# Substitutions in a minibinder against UPF0102 protein DCC25_01520

The target is UPF0102 protein DCC25_01520 from Auritidibacter.

Target sequence: MVVEVQSVRNSQTSQTQRNPKRHRDRRSFGTHGEELATQLLVKRGYTILERQWRSREGEIDIIAVAGGDLVAVEVKTRGGIGFGSAEQALTAYQLRRIQRALLSYRAQHPQLQYTPVRVDLLAITVGTQRQHEARLFQDVML

Starting binder sequence: MRIIFVDSDVDDETKEYVALVIQDFVKDPYAKEGYHEQWLFYDGKDLHLLVHHKKNKVIVKAILL

Predicted structure:
């Protein structure tokens, strides 16, 4: 069934009671975000190779294989500021550091030497009482 | 912007919530035209959204998990 809803981006009418913000669960942001990210990626067909991998070039939250690519997944986790806050983009400097770290990882694993690399972003917003939103952006490099 | 639901077995209240999420999503600098995926945990429901972002519309399939 197709249901049509007009965009409201032009109607900044300040109707603020749509999605009430109740609480932040401070104790679970980082841990839950990383665990949720791992679960979502596996269900989406990613094979997780490393978590919290560190190198001289930088740190990678998750290294995985997906769709024939070696992938660095950056996980951004935020507490609830209204639903759907826009995610600030990674800078070109940050992306280059992540890519260099991923290439360093590839260099240490000969079985991956011909595998193309990419960087993905998984943005997770943690709301009140187990409410979560996750957005996956694939291949965010230049 | 038009938001069009296809093959979505969810009630109208849920569609209204998803529409608000999509209106915010299209403002994200990474929400370029093409296919995207989102997961929502809302009102005790686990939802998987398959999103096709086009120039003047968004086609959404909302799947209750």
């Amino acid at each position: 069934m197709v249901v049509e809803v007009q965009s409201v981006r032009n109607s900044q009418t300040s109707q603020t009671q749509r999605n009430p913000k109740r609480h932040r669960d401070r104790r679970s942001f980082g841990t839950h975000g990383e665990e949720l990210a791992t679960q979502l990626l596996v269900k989406r067909g990613y094979t997780i190779l490393e978590r919290q991998w560190r190198s001289r070039e930088g740190e990678i939250d998750i290294i995985a294989v997906a769709g024939g690519d070696l992938v660095a997944v950056e996980v951004k986790t935020r507490g609830g500021i209204g639903f759907g806050s826009a995610e600030q983009a990674l800078t070109a400097y940050q992306l280059r550091r992540i890519q260099r770290a991923l290439l360093s990882y590839r260099a240490q694993h000969p079985q991956l030497q011909y595998t193309p690399v990419r960087v993905d972003l998984l943005a997770i917003t943690v709301g009140t009482q187990r409410q979560h939103e996750a957005r996956l952006f694939q291949d965010v490099m230049l | 912007m038009r938001i069009i639901f296809v093959d979505s077995d969810v009630d109208d209240e849920t569609k209204e919530y998803v529409a608000l999420v999509i209106q915010d999503f299209v403002k994200d600098p990474y929400a370029k035209e093409g296919y995207h995926e989102q997961w929502l945990f809302y009102d005790g429901k686990d939802l998987h959204l398959l999103v096709h972002h086009k120039k003047n519309k968004v086609i959404v399939k909302a799947i209750l998990l």

Nothing here is measured: every structure and every effect on binding is a computed prediction.

## Glu37Asp/Leu65Glu

In which direction does Glu37Asp/Leu65Glu push predicted binding?

Sharply upward. On the binder's second strand, the shorter Asp37 keeps the salt bridge to target Arg44 and the backbone hydrogen bond to target Leu136, and now also packs against Arg44. At the binder's tail, Glu65 pairs with target Lys43, whereas leucine had no steady partner. The pose also shifts, and neither substitution can be credited alone. This mutant becomes the parent sequence.

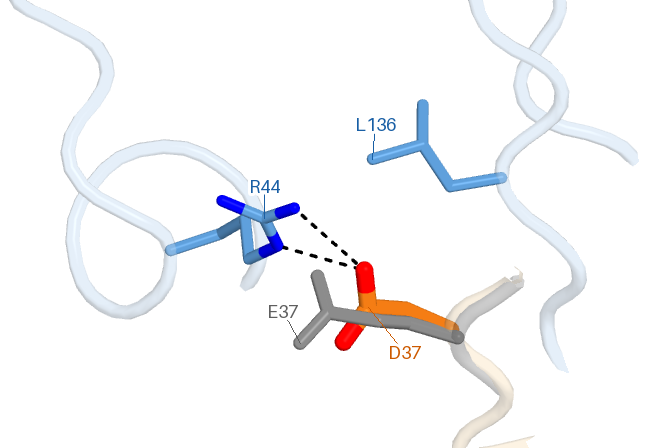
Glu37Asp, with the old side chain gray, the new one orange, and target Arg44 and Leu136 blue. The close-ups each come from a single predicted structure, whose polar contacts are dashed; the description keeps to bonds found in a majority of the models.

## Phe25His/Asp28Gly

Does Phe25His/Asp28Gly cost us anything in binding?

Yes, the predicted loss is large. In the parent sequence, helix residue Phe25 lies against target Arg135 and Phe137, while loop residue Asp28 forms salt bridges to target Arg78 and Arg135 and touches Phe137. The mutant cannot be placed reliably on the target. Lost hydrophobic packing, lost charge or both could be responsible.

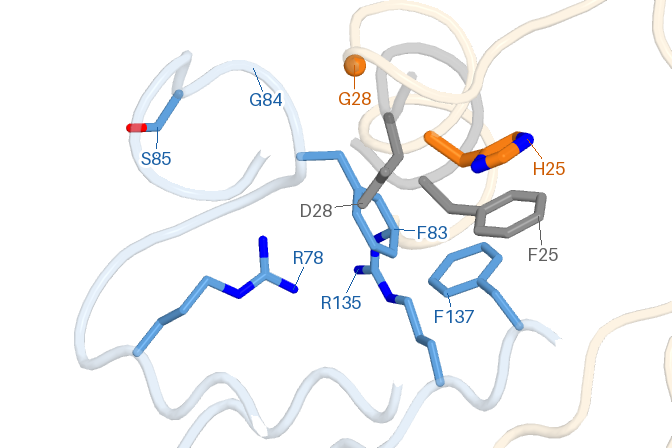
Phe25His/Asp28Gly, with target residues including Arg78, Arg135 and Phe137.

## Asp37Leu

Is Asp37Leu beneficial, detrimental or neutral?

Strongly detrimental, by prediction, with no convincing complex. Leucine could still offer a backbone hydrogen bond to target Leu136, but it cannot form the salt bridge to target Arg44 that both aspartate and glutamate make. That suggests the charge matters, and Asp37 stays.

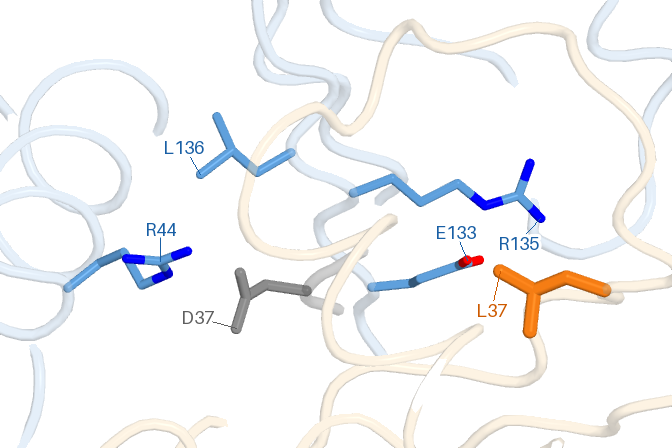
Asp37Leu, with target Arg44, Glu133, Arg135 and Leu136.

## Glu65Gln

Can I order Glu65Gln without worrying about losing binding?

Yes, binding is predicted to improve. The binder's last residue gives up its salt bridge to target Lys43 and finds no steady replacement, and binder Tyr42 leaves target Gln131. These losses do not explain the gain, but they suggest that the salt bridge is dispensable. Gln65 joins the parent sequence.

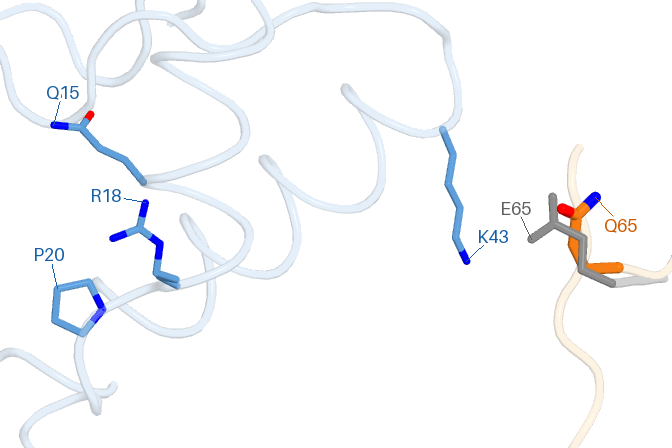
Glu65Gln, with target Gln15, Arg18, Pro20 and Lys43.

## Phe25Met

Which way does Phe25Met move modelled binding?

Steeply downward. From the binder's helix, methionine still reaches target Arg135 but loses target Phe137. The pose shifts, and binder Tyr30 gains packing against target Leu90. A flexible hydrophobic chain seems a poor replacement for the flat ring, so Phe25 remains.

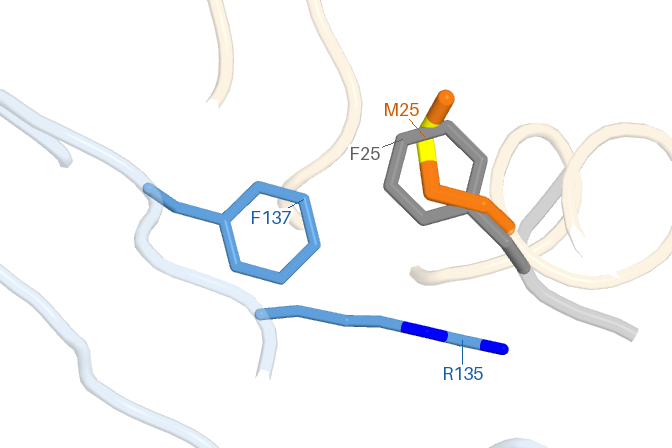
Phe25Met, with target Arg135 and Phe137.

## Asp24Thr/Leu40Ala

Is there a binding cost to Asp24Thr/Leu40Ala?

Yes, a large one is predicted. In the binder's helix, Thr24 trades the salt bridge to target Arg135 for hydrogen bonds to that residue and to the backbone of target Gly84. On the second strand, Ala40 only grazes target His132 and Glu133, whereas leucine rested against Glu133. Binder Asp28 also loses its salt bridge to target Arg78. Either substitution could be responsible, and neither is kept.

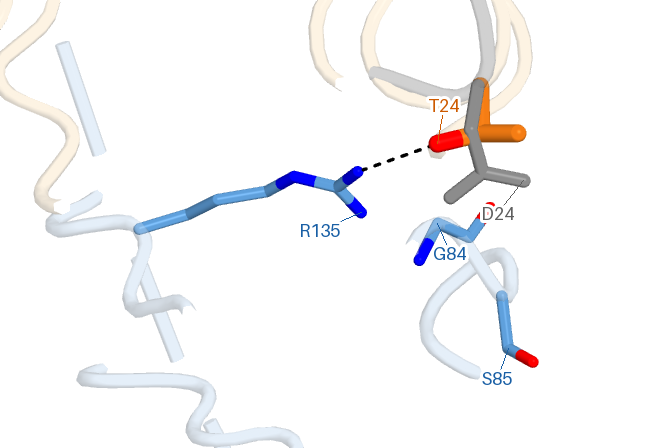
Asp24Thr, with target Gly84, Ser85 and Arg135.

## Gln38Ile

Which word fits Gln38Ile: beneficial, detrimental or neutral?

Beneficial, in the prediction. On the binder's second strand, glutamine packs against target Arg135, while isoleucine covers both Arg135 and Glu133. Its branched side chain suits a strand and probably fits against the nonpolar stems of these charged residues. Ile38 is carried into the parent sequence.

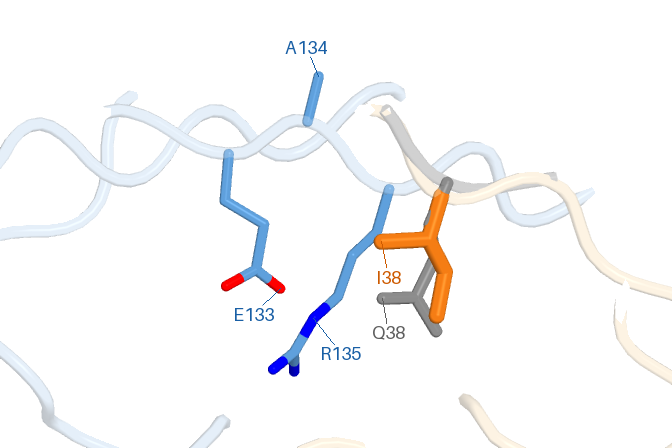
Gln38Ile, with target Glu133, Ala134 and Arg135.

## Val26Phe

Can I order Val26Phe and expect to keep binding?

No, predicted binding falls sharply. Val26, in the binder's helix, only brushes target Met1, yet phenylalanine here leaves no dependable binding pose. So light a contact does not explain the loss, though the large ring may crowd the interface or the binder's own fold. Val26 stays.

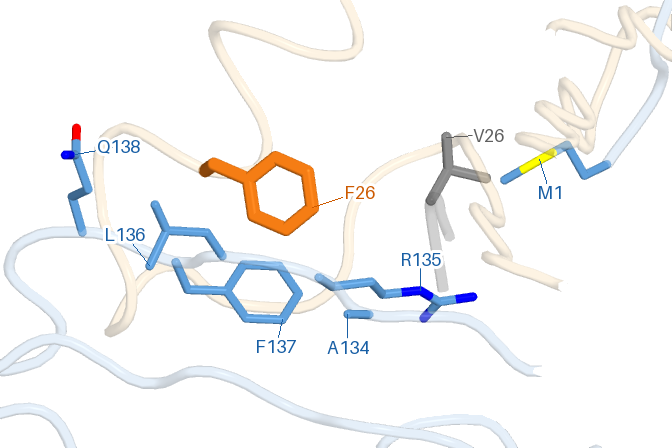
Val26Phe, with target Met1 and Ala134 through Gln138.

## Ala19Leu

In which direction does Ala19Leu push computed binding?

Nowhere much; it stays about level. Alanine at this helix position has no lasting target contact. Leucine reaches target Val3, and binder Tyr42 regains target Gln131, but the added contacts bring no clear advantage. The parent sequence keeps Ala19.

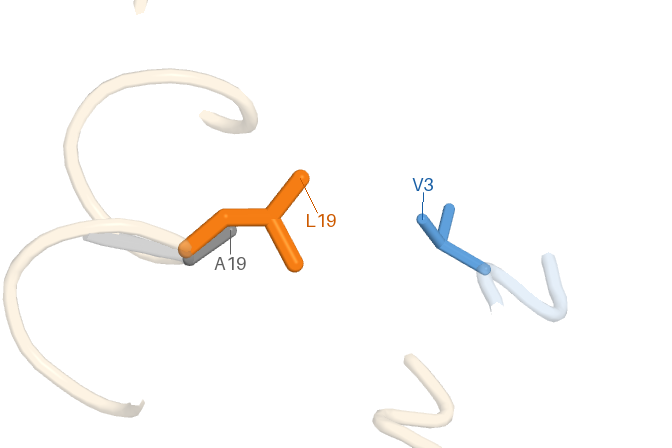
Ala19Leu, with target Val3.

## Lys27Met/Ala31Val

Does Lys27Met/Ala31Val cost us any binding?

Yes, modelled binding drops. In the binder's helix, Lys27 lies against target Phe83, a contact methionine does not keep. Loop position 31 only skims target Phe137 with either side chain. The pose shifts, adding contacts with target Gln6 through Val8 but losing those of binder Asp28 with target Arg78, His36 with target Phe137 and Ile38 with target Glu133. The two substitutions cannot be judged separately, and both are dropped.

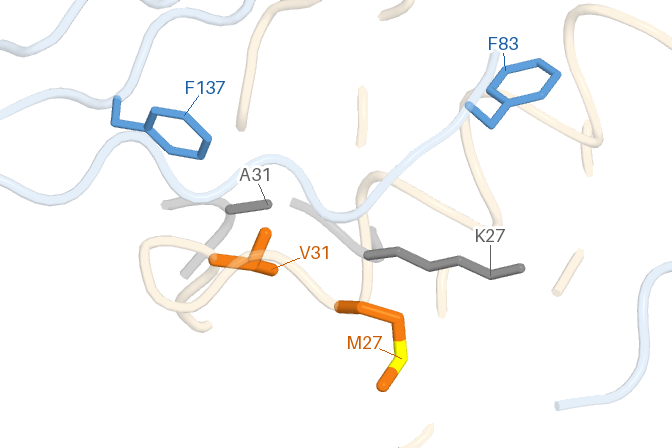
Lys27Met/Ala31Val, with target Phe83 and Phe137.

## Ala19Tyr

Should Ala19Tyr be called beneficial, detrimental or neutral?

Detrimental, by a wide predicted margin. Binder Ala19 has no steady target contact to lose, yet the mutant yields no trustworthy complex. Since leucine is tolerated at this helix position, tyrosine's larger, rigid ring or its hydroxyl may be more than the site can accommodate. Ala19 remains.

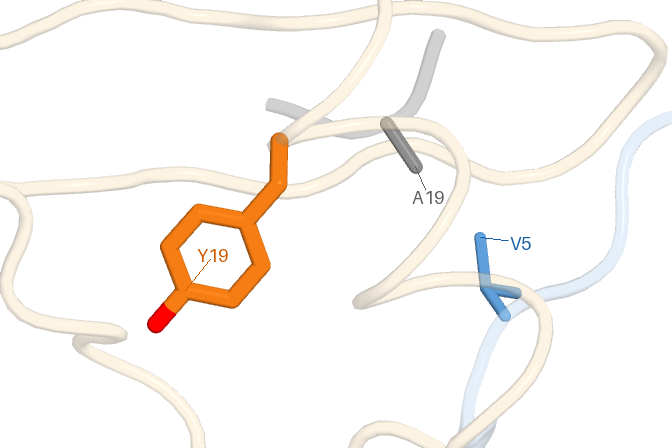
Ala19Tyr, with target Val5.

## Arg2His

Can I order Arg2His without worrying about binding?

Yes, binding is expected to hold about steady. On the binder's first strand, Arg2 packs against target Glu4 and forms a salt bridge with it, whereas histidine has no consistent partner. The pair apparently contributes little, perhaps because water competes for both charges. With no gain, the parent sequence keeps Arg2.

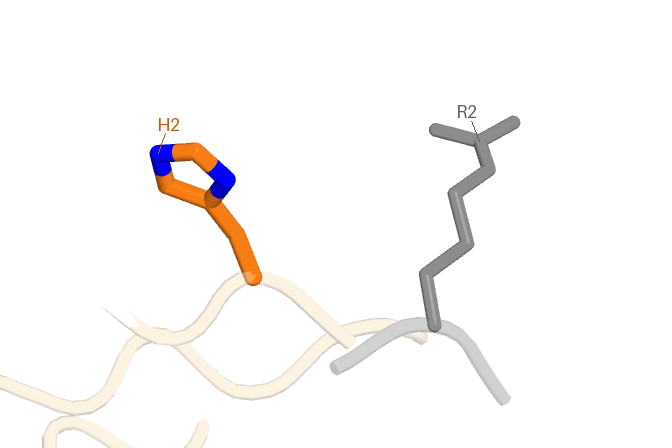
Arg2His, with no target residue near enough to be drawn.

## Ile3Leu

Which way does Ile3Leu push predicted binding?

Neither way to speak of. On the binder's first strand, leucine keeps isoleucine's packing against target Val3 and backbone hydrogen bond to target Glu4, and adds packing with target Val5 and a backbone bond to target Gln6. Binder Phe5 and Asp7 reach target Ser7 and Asn10, respectively. Binder Ile38 loses target Glu133, however, which may offset these gains. Ile3 stays.

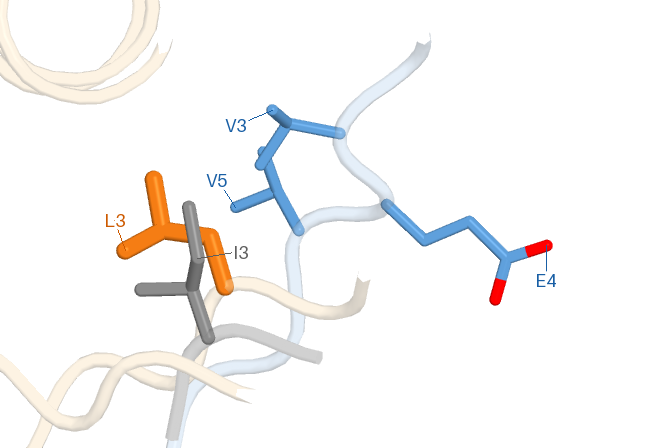
Ile3Leu, with target Val3, Glu4 and Val5.

## Phe25Gln

Do we give up any binding with Phe25Gln?

Yes, a great deal in the prediction, and no reliable pose emerges. Polar glutamine removes the ring that the binder's helix sets against target Arg135 and Phe137. Together with the methionine result, this suggests that the site needs both a hydrophobic surface and an aromatic shape. Phe25 is retained.

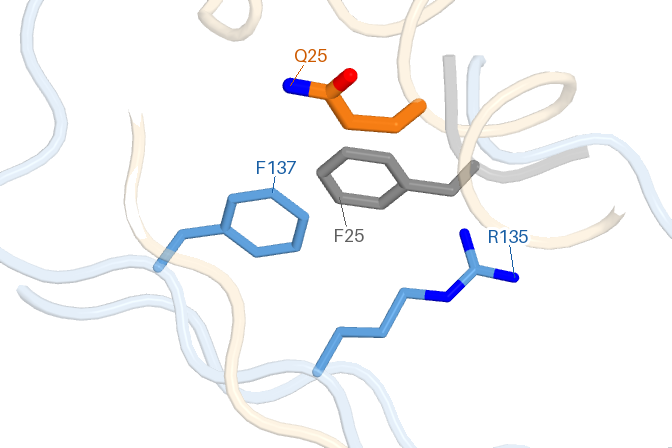
Phe25Gln, with target Arg135 and Phe137.

## Lys32His

Is Lys32His beneficial, detrimental or neutral?

Detrimental, as modelled. In the binder's loop, Lys32 hydrogen-bonds to the backbone of target Asp139. Histidine bonds to the backbone of target Gln138 instead, and binder Ile38 loses its packing against target Glu133. Lysine's reach or charge may suit this spot better, and it stays.

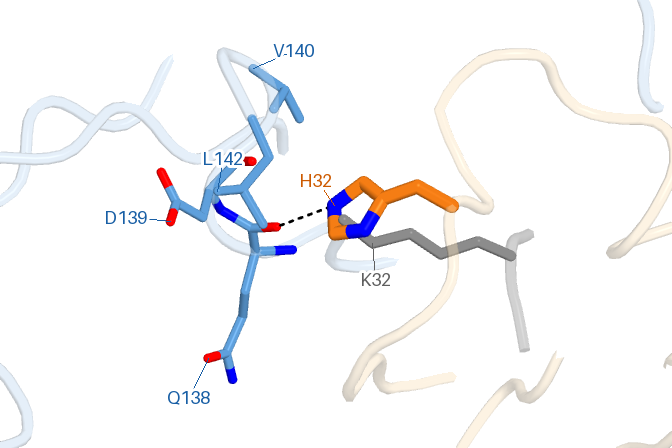
Lys32His, with target Gln138, Asp139, Val140 and Leu142.

## Met1Ser

Can I order Met1Ser without risking binding?

No, a large drop is predicted, and the binder's placement becomes uncertain. Binder Met1 begins the first strand, lying against the target's own Met1 and pairing backbones with target Val2. Serine could make the same backbone bond, so the missing hydrophobic side chain is the likelier cause. The parent sequence is unchanged.

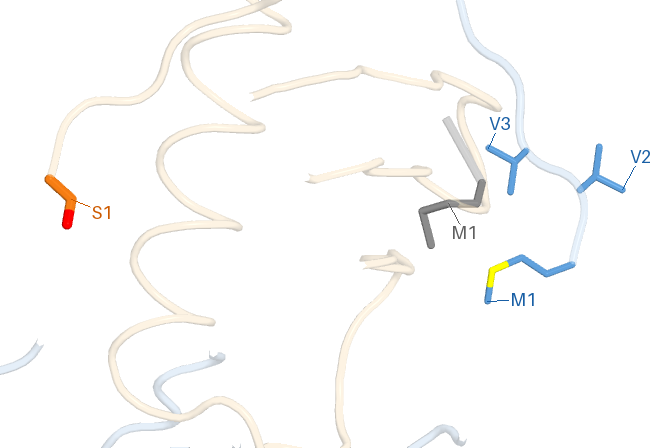
Met1Ser, with target Met1, Val2 and Val3.

## What this target wants from a binder

The best design overall is the Gln38Ile mutant, which carries Glu37Asp/Gln38Ile/Leu65Gln relative to the start. It is predicted to bind far better, with a confidently modelled interface.

Final binder sequence: MRIIFVDSDVDDETKEYVALVIQDFVKDPYAKEGYHDIWLFYDGKDLHLLVHHKKNKVIVKAILQ

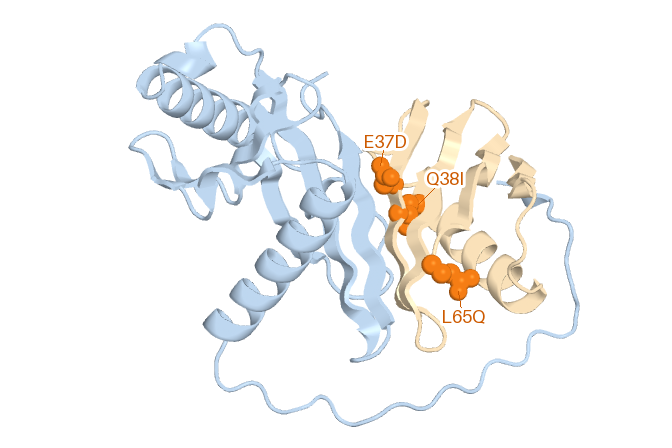
The whole final complex, with the target pale blue, the binder pale orange and the side chains that differ from the start as orange spheres.

The predictions favor a binder that pairs backbones with the target in two places. Its first strand runs along target Val2 to Glu4, with methionine preferred over serine at binder position 1 and either isoleucine or leucine at 3. Its second strand follows target His132 to Leu136, with an acid at binder position 37 facing target Arg44 and a branched hydrophobic residue at 38 spanning target Glu133 and Arg135.

Between these strands, the favored binder sets Phe25 against target Arg135 and Phe137 and extends Lys32 to the backbone of target Asp139. It also keeps Asp24 and Asp28 paired with target arginines, and Lys27 and Leu40 packed against the target, though none of these is varied alone. Binder Tyr30, Trp39 and Phe41 add aromatic packing whose importance is untested.

The predictions argue against giving up the phenyl ring at binder position 25 or the acid at 37, and against placing bulky aromatics at 19 or 26. Nor do they reward contacts for their own sake: extra packing from positions 3 and 19 brings no clear gain, and the salt bridges from 2 and 65 appear dispensable.